Scientist: The starting design is a 69-residue minibinder against bacterial nicotinate-nucleotide adenylyltransferase.

Target: MKKTIIGLFLLVLSFQMNSQTIALPDTFISLNYEYLEALEIDNEPLRVKKLEKTVLNYNNKEIADLCDTDKDVVNVSFYVDNCNIIASYDKNGKIIKTIEKYNNVRLPLSVMQAIAKQYPDCGIVEDVYLVKYQSNNNTVRKEYKVKIKSKDEILTVKTNEKGDFI

Starting binder: EVYRFRTRDFAELIRALRERGLDEPAAAVEAYERDPDVLPAALASPDWRWISRQSADGWYDLRISRRPR

Predicted starting complex, target first:
Amino acid sequence: MKKTIIGLFLLVLSFQMNSQTIALPDTFISLNYEYLEALEIDNEPLRVKKLEKTVLNYNNKEIADLCDTDKDVVNVSFYVDNCNIIASYDKNGKIIKTIEKYNNVRLPLSVMQAIAKQYPDCGIVEDVYLVKYQSNNNTVRKEYKVKIKSKDEILTVKTNEKGDFI
Amino acid sequence: EVYRFRTRDFAELIRALRERGLDEPAAAVEAYERDPDVLPAALASPDWRWISRQSADGWYDLRISRRPR
């Protein structure tokens, strides 16, 4: 009896790729892993992360039911609390493109420092965070449009996530 | 309620939306046509959900509906 139980236990471990420490992703996570990794979702503000996870978990059956051919693209709008994503999926539910817009997110330190250095006497009034993802070249563009006030003058400046002015 | 549109021409889509009194969705299509990288106010609305299908032969099928609570 003891040997039979040990044999079944070892069989299960072998089925898991003969790894002592491997965590195997499921099929769904593997399909959109590039999106998850490219956006660095775990590093995003909570508001952004919540909506991006909704895009990641969108129902693939609904997408497949809308498609007639393998080349069809399905676009879905997502909205919560002035946070917006338009996501494009292929018929299998792979995320091929996203456009995201968020009002008044907390700016990264790099962006705040760049603005403070270039505009030392200005206050930040509001910001818009824009994110674009494309799967074909696995690229993410992150942009901050920041409205600043100096005395009675209002300026809009643009930076990337590293604080480089655009 | 789900509104369905099929078109190859966004100007035609905008007119069809307005004829049904769907002015907010129509303004959203106009803004998107001018600048696809700018999310229009209608897509920011809590009231409207957009699903569209673009076929390889250039047809655009739009479904819009009010968001569930």

How does it sit?

Colleague: Its second strand pairs with a target strand, with binder W50, S52 and Q54 forming backbone hydrogen bonds to target S77, N75 and V73. Binder I51 rests on target V76, and binder R53 reaches target L66, D68 and D72. All structures and outcomes here are computed, judged by a model's interface score with no lab measurement.

Scientist: What does Q54T/D61L do? Binder Q54 bonds to target V73 and N75, while binder D61 has no stable contact.

Colleague: The pair is superior by the score and becomes the parent. T54 keeps the backbone link to V73 but not the bond to N75, L61 grazes target L66, and binder S55 gains a hydrogen bond to target D72. Neither change can be credited alone.

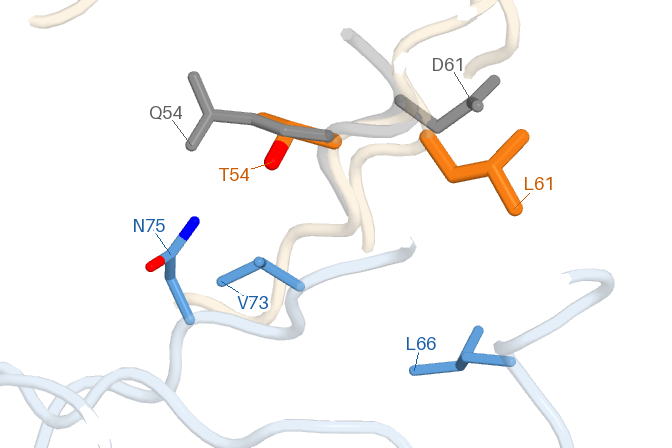
Q54T/D61L near target L66, V73 and N75, with old side chains gray, new ones orange and target residues blue. Dashes in these pictures mark polar contacts in a single prediction; the description keeps to bonds found in a majority of the models.

Scientist: And W50H/S55R? Binder W50 holds target S77 through its backbone, and S55 has that bond to D72.

Colleague: Far inferior by the score. H50 keeps the backbone bonds, and R55 forms salt bridges with target D68 and D72. Losing the large ring or crowding position 55 may outweigh those bridges, but this round cannot separate the two.

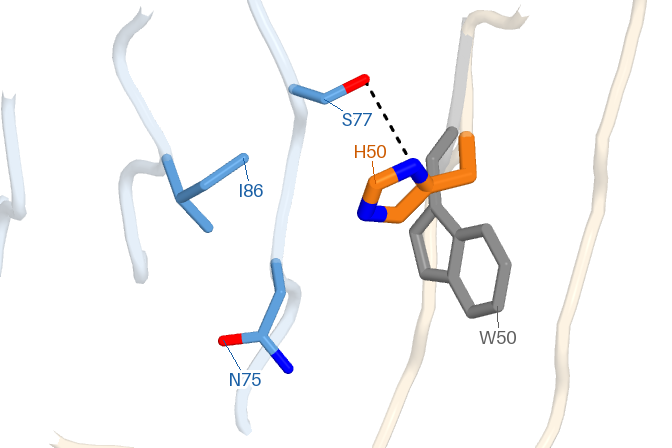
W50H beside target N75, S77 and I86.

Scientist: What about S55D alone, replacing the hydroxyl that bonds to target D72?

Colleague: By the score, it is far inferior. D55 puts a negative charge beside D72, so repulsion probably replaces a hydrogen bond.

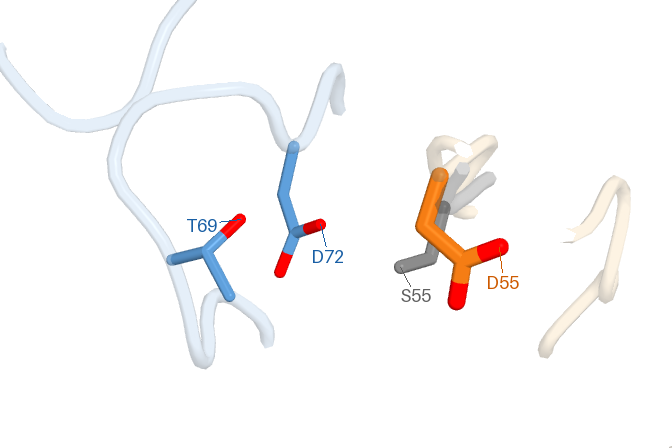
S55D beside target T69 and D72.

Scientist: Binder S45, in a loop, only brushes target Y79. How does S45I fare?

Colleague: It is level with the parent, which stays. I45 finds no lasting contact, so the added hydrophobic bulk seems to have nothing to rest against.

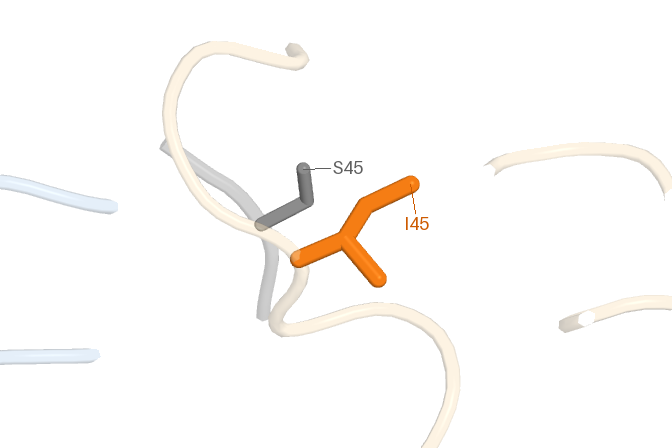
S45I, with no target residue close enough to draw.

Scientist: What happens with R8N, at a binder loop position away from the interface?

Colleague: It is superior by the score and is carried forward. N8 makes no stable contact either. Binder W50 now lies against target N75, S77 and I86, while binder R49 loses its hydrogen bond to target Y58. Any effect appears indirect, and the contacts don't establish a cause.

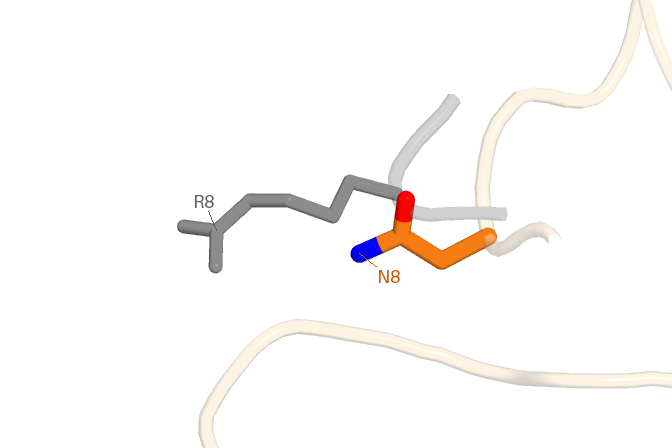
R8N, with no target residue within drawing range.

Scientist: Binder I51 sits against target L66 and V76. What does I51G give?

Colleague: A design far inferior by the score, which the model cannot place with confidence. Glycine removes the side chain covering that hydrophobic patch and makes the strand more flexible, and both could undermine the pairing.

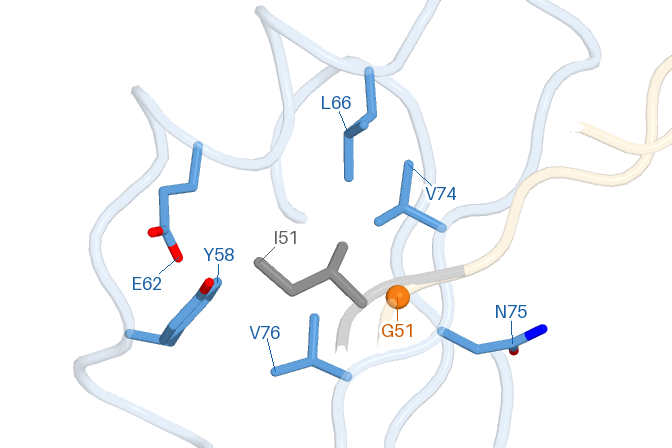
I51G among target Y58, E62, L66, V74, N75 and V76.

Scientist: And R53T? Binder R53 forms salt bridges with target D68 and D72 and a hydrogen bond to the backbone of target L66.

Colleague: That is inferior by the score. T53 still bonds to L66 and touches D72, but both salt bridges are gone. This acidic loop likely favors a long, positively charged partner.

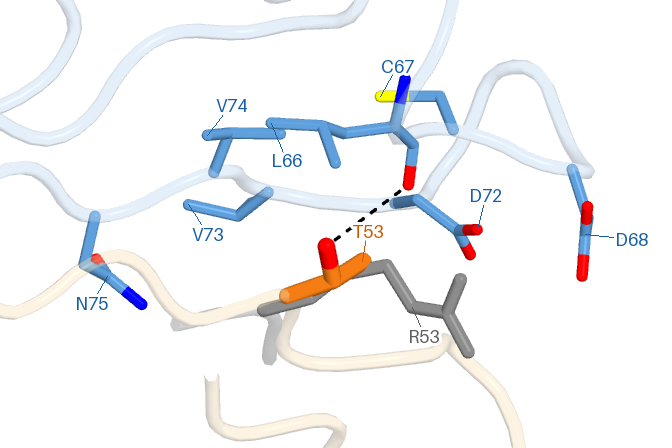
R53T near target L66, D68 and D72.

Scientist: What about S45D, at the binder serine that skims target Y79?

Colleague: By the score, the result is far inferior. D45 has no stable contact, yet the binder shifts: its L39 meets target N84 and I86, while its I51 leaves target L66. Since isoleucine is tolerated, the charge may disturb the loop, though no direct contact explains it.

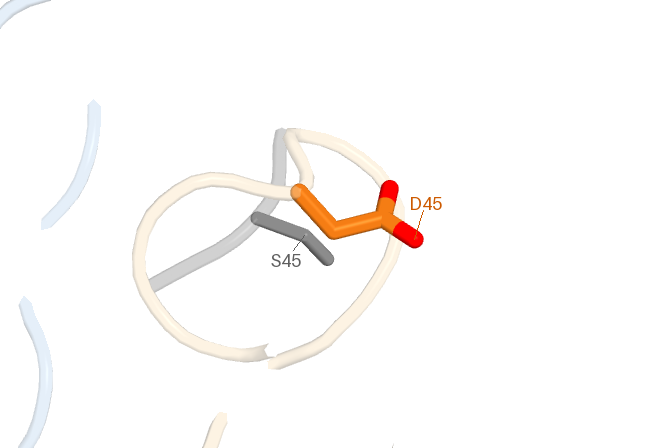
S45D, with no target residue near enough to show.

Scientist: In the current parent, binder T54 pairs with target V73 and also bonds to target N75. How does T54R compare?

Colleague: The score is essentially unchanged, so T54 stays. R54 loses the bond to N75 but keeps the backbone pairing, which seems to be what matters here.

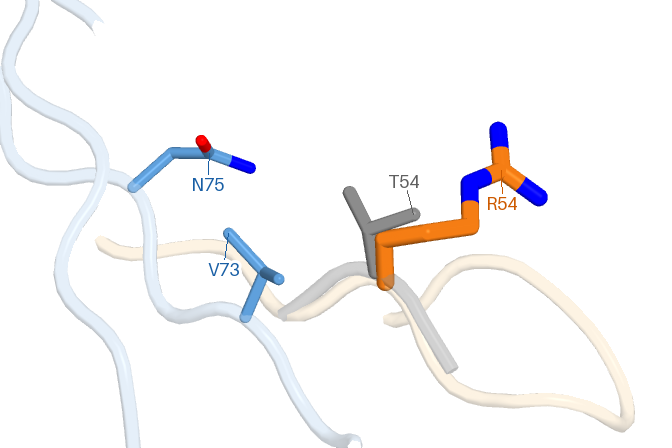
T54R beside target V73 and N75.

Scientist: And R49Q? Binder R49 now only skims target Y58, V76, S77 and F78.

Colleague: It ties with the parent and is not kept. Q49 gains a hydrogen bond to the backbone of S77, while binder W50 loses its packing. These may offset each other, and the positive charge looks dispensable.

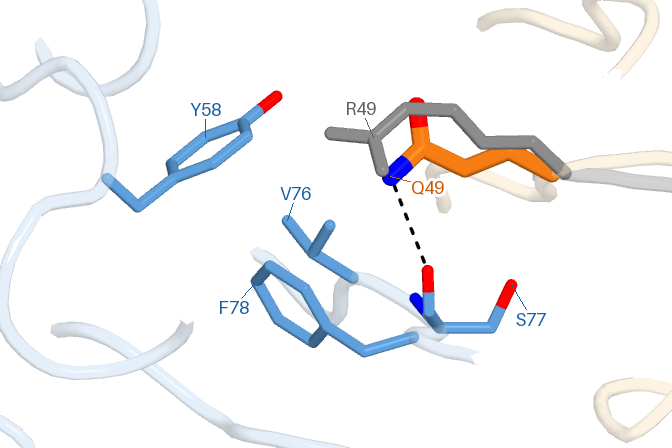
R49Q near target Y58, V76, S77 and F78.

Scientist: Binder L62, on the third strand, leans on target L66. What does L62K do?

Colleague: The score barely moves, and the parent stands. K62 also rests on L66, probably because the long hydrocarbon stem of lysine can stand in for leucine.

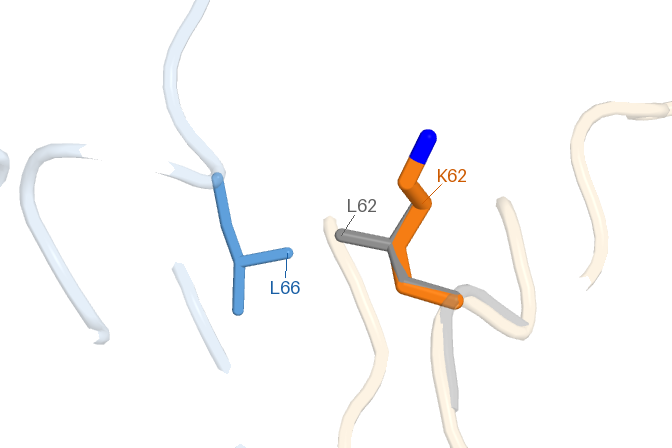
L62K beside target L66.

Scientist: What about S52R? Binder S52 holds target N75 by both backbone pairing and a side-chain hydrogen bond.

Colleague: That change is far inferior by the score. R52 keeps the pairing and lies against N75, but the side-chain bond disappears. A small hydroxyl likely fits the middle of this strand better than a bulky charged group.

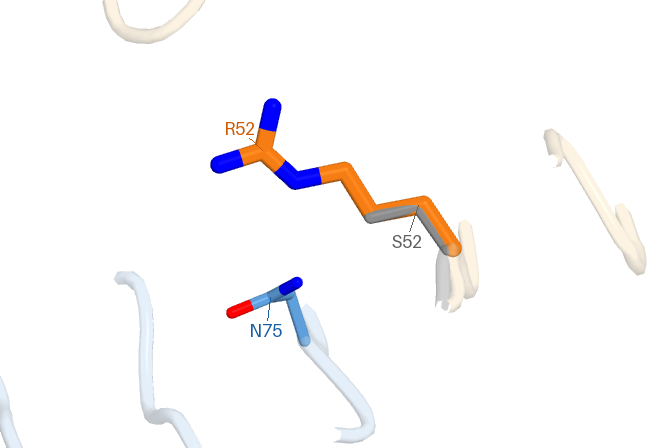
S52R beside target N75.

Scientist: And R53P, replacing the binder arginine that grips target L66, D68 and D72?

Colleague: Far inferior by the score, and no reliable binding arrangement emerges. Proline has neither the charge nor a backbone NH, so it probably distorts the strand as well as removing the salt bridges.

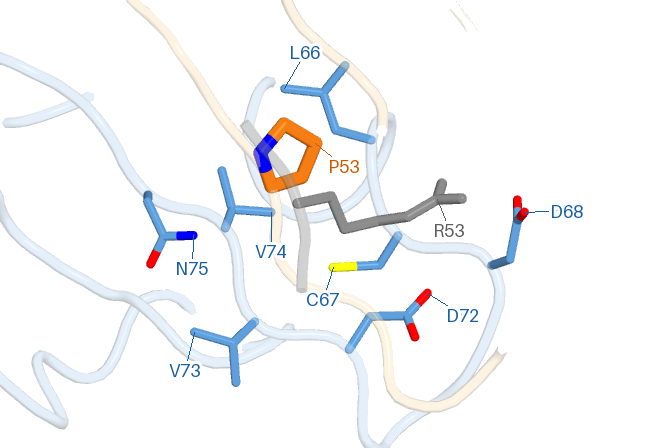
R53P laid onto the parent's pose, near target L66, D68 and D72.

Scientist: How does L62V fare, where the binder's leucine meets target L66?

Colleague: It is inferior by the score. V62 no longer holds that contact. With lysine tolerated, the likely requirement is enough length to reach L66.

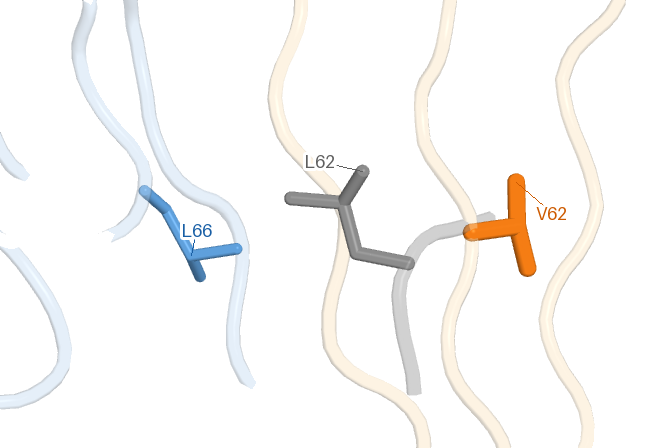
L62V near target L66.

Scientist: Binder A41 is in a loop with no stable target contact. What does A41P do?

Colleague: By the score it is superior, and it becomes the parent. P41 makes no stable contact itself, but binder L39 now meets target L130, and binder L43 settles on target N84 and I86. Binder A44 and W50 give up some packing. Proline may stiffen the loop in a shape that presents those leucines.

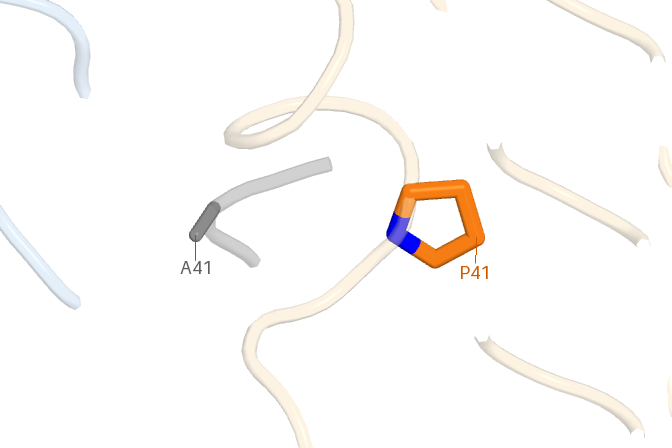
A41P, with the old binder laid onto the new pose and no target residue close enough to draw.

Scientist: What about R53A on this parent, where binder R53 still bonds to target L66, D68 and D72?

Colleague: It comes out far inferior by the score. A53 only grazes target L66, V73 and V74, and binder L39, P40 and L43 lose some contacts too. Alanine keeps neither the salt bridges nor the hydrogen bond that threonine preserves, which may explain the larger drop.

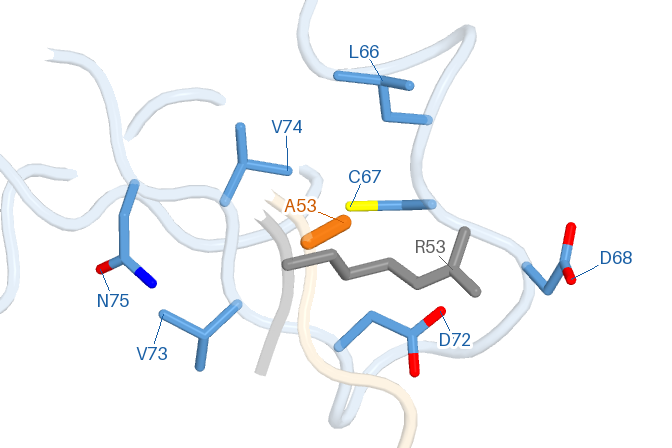
R53A near target L66, D68, D72, V73 and V74.

Scientist: Which design is best overall?

Colleague: The one carrying R8N/A41P/Q54T/D61L. It is far superior to the start by the score, and its predicted interface is confident.

Final binder: EVYRFRTNDFAELIRALRERGLDEPAAAVEAYERDPDVLPPALASPDWRWISRTSADGWYLLRISRRPR

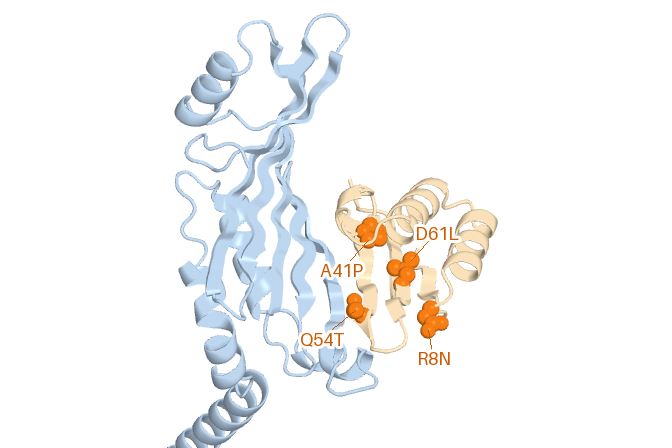
The whole final complex, with the target pale blue, the binder pale orange and side chains that differ from the start as orange spheres.

Scientist: So what does this target want from a binder?

Colleague: The predictions favor a regular strand that pairs binder positions 50, 52 and 54 with target S77, N75 and V73. Along it, they favor a hydrophobic side chain at 51 against target V76, a small hydroxyl at 52 for target N75, arginine at 53 for target D68 and D72, and serine at 55 for D72. Binder position 62 needs the reach to meet target L66. A second patch, around target I86, I99 and L130, takes the binder's hydrophobic L39, P40 and L43, apparently helped by proline at 41.

Binder positions 49 and 54 each tolerate the alternative tried. The predictions disfavor glycine at 51, arginine at 52, proline or short side chains at 53, valine at 62, and aspartate at 45 or 55. They also disfavor W50H/S55R despite its new salt bridges, so added contacts alone do not promise stronger predicted binding.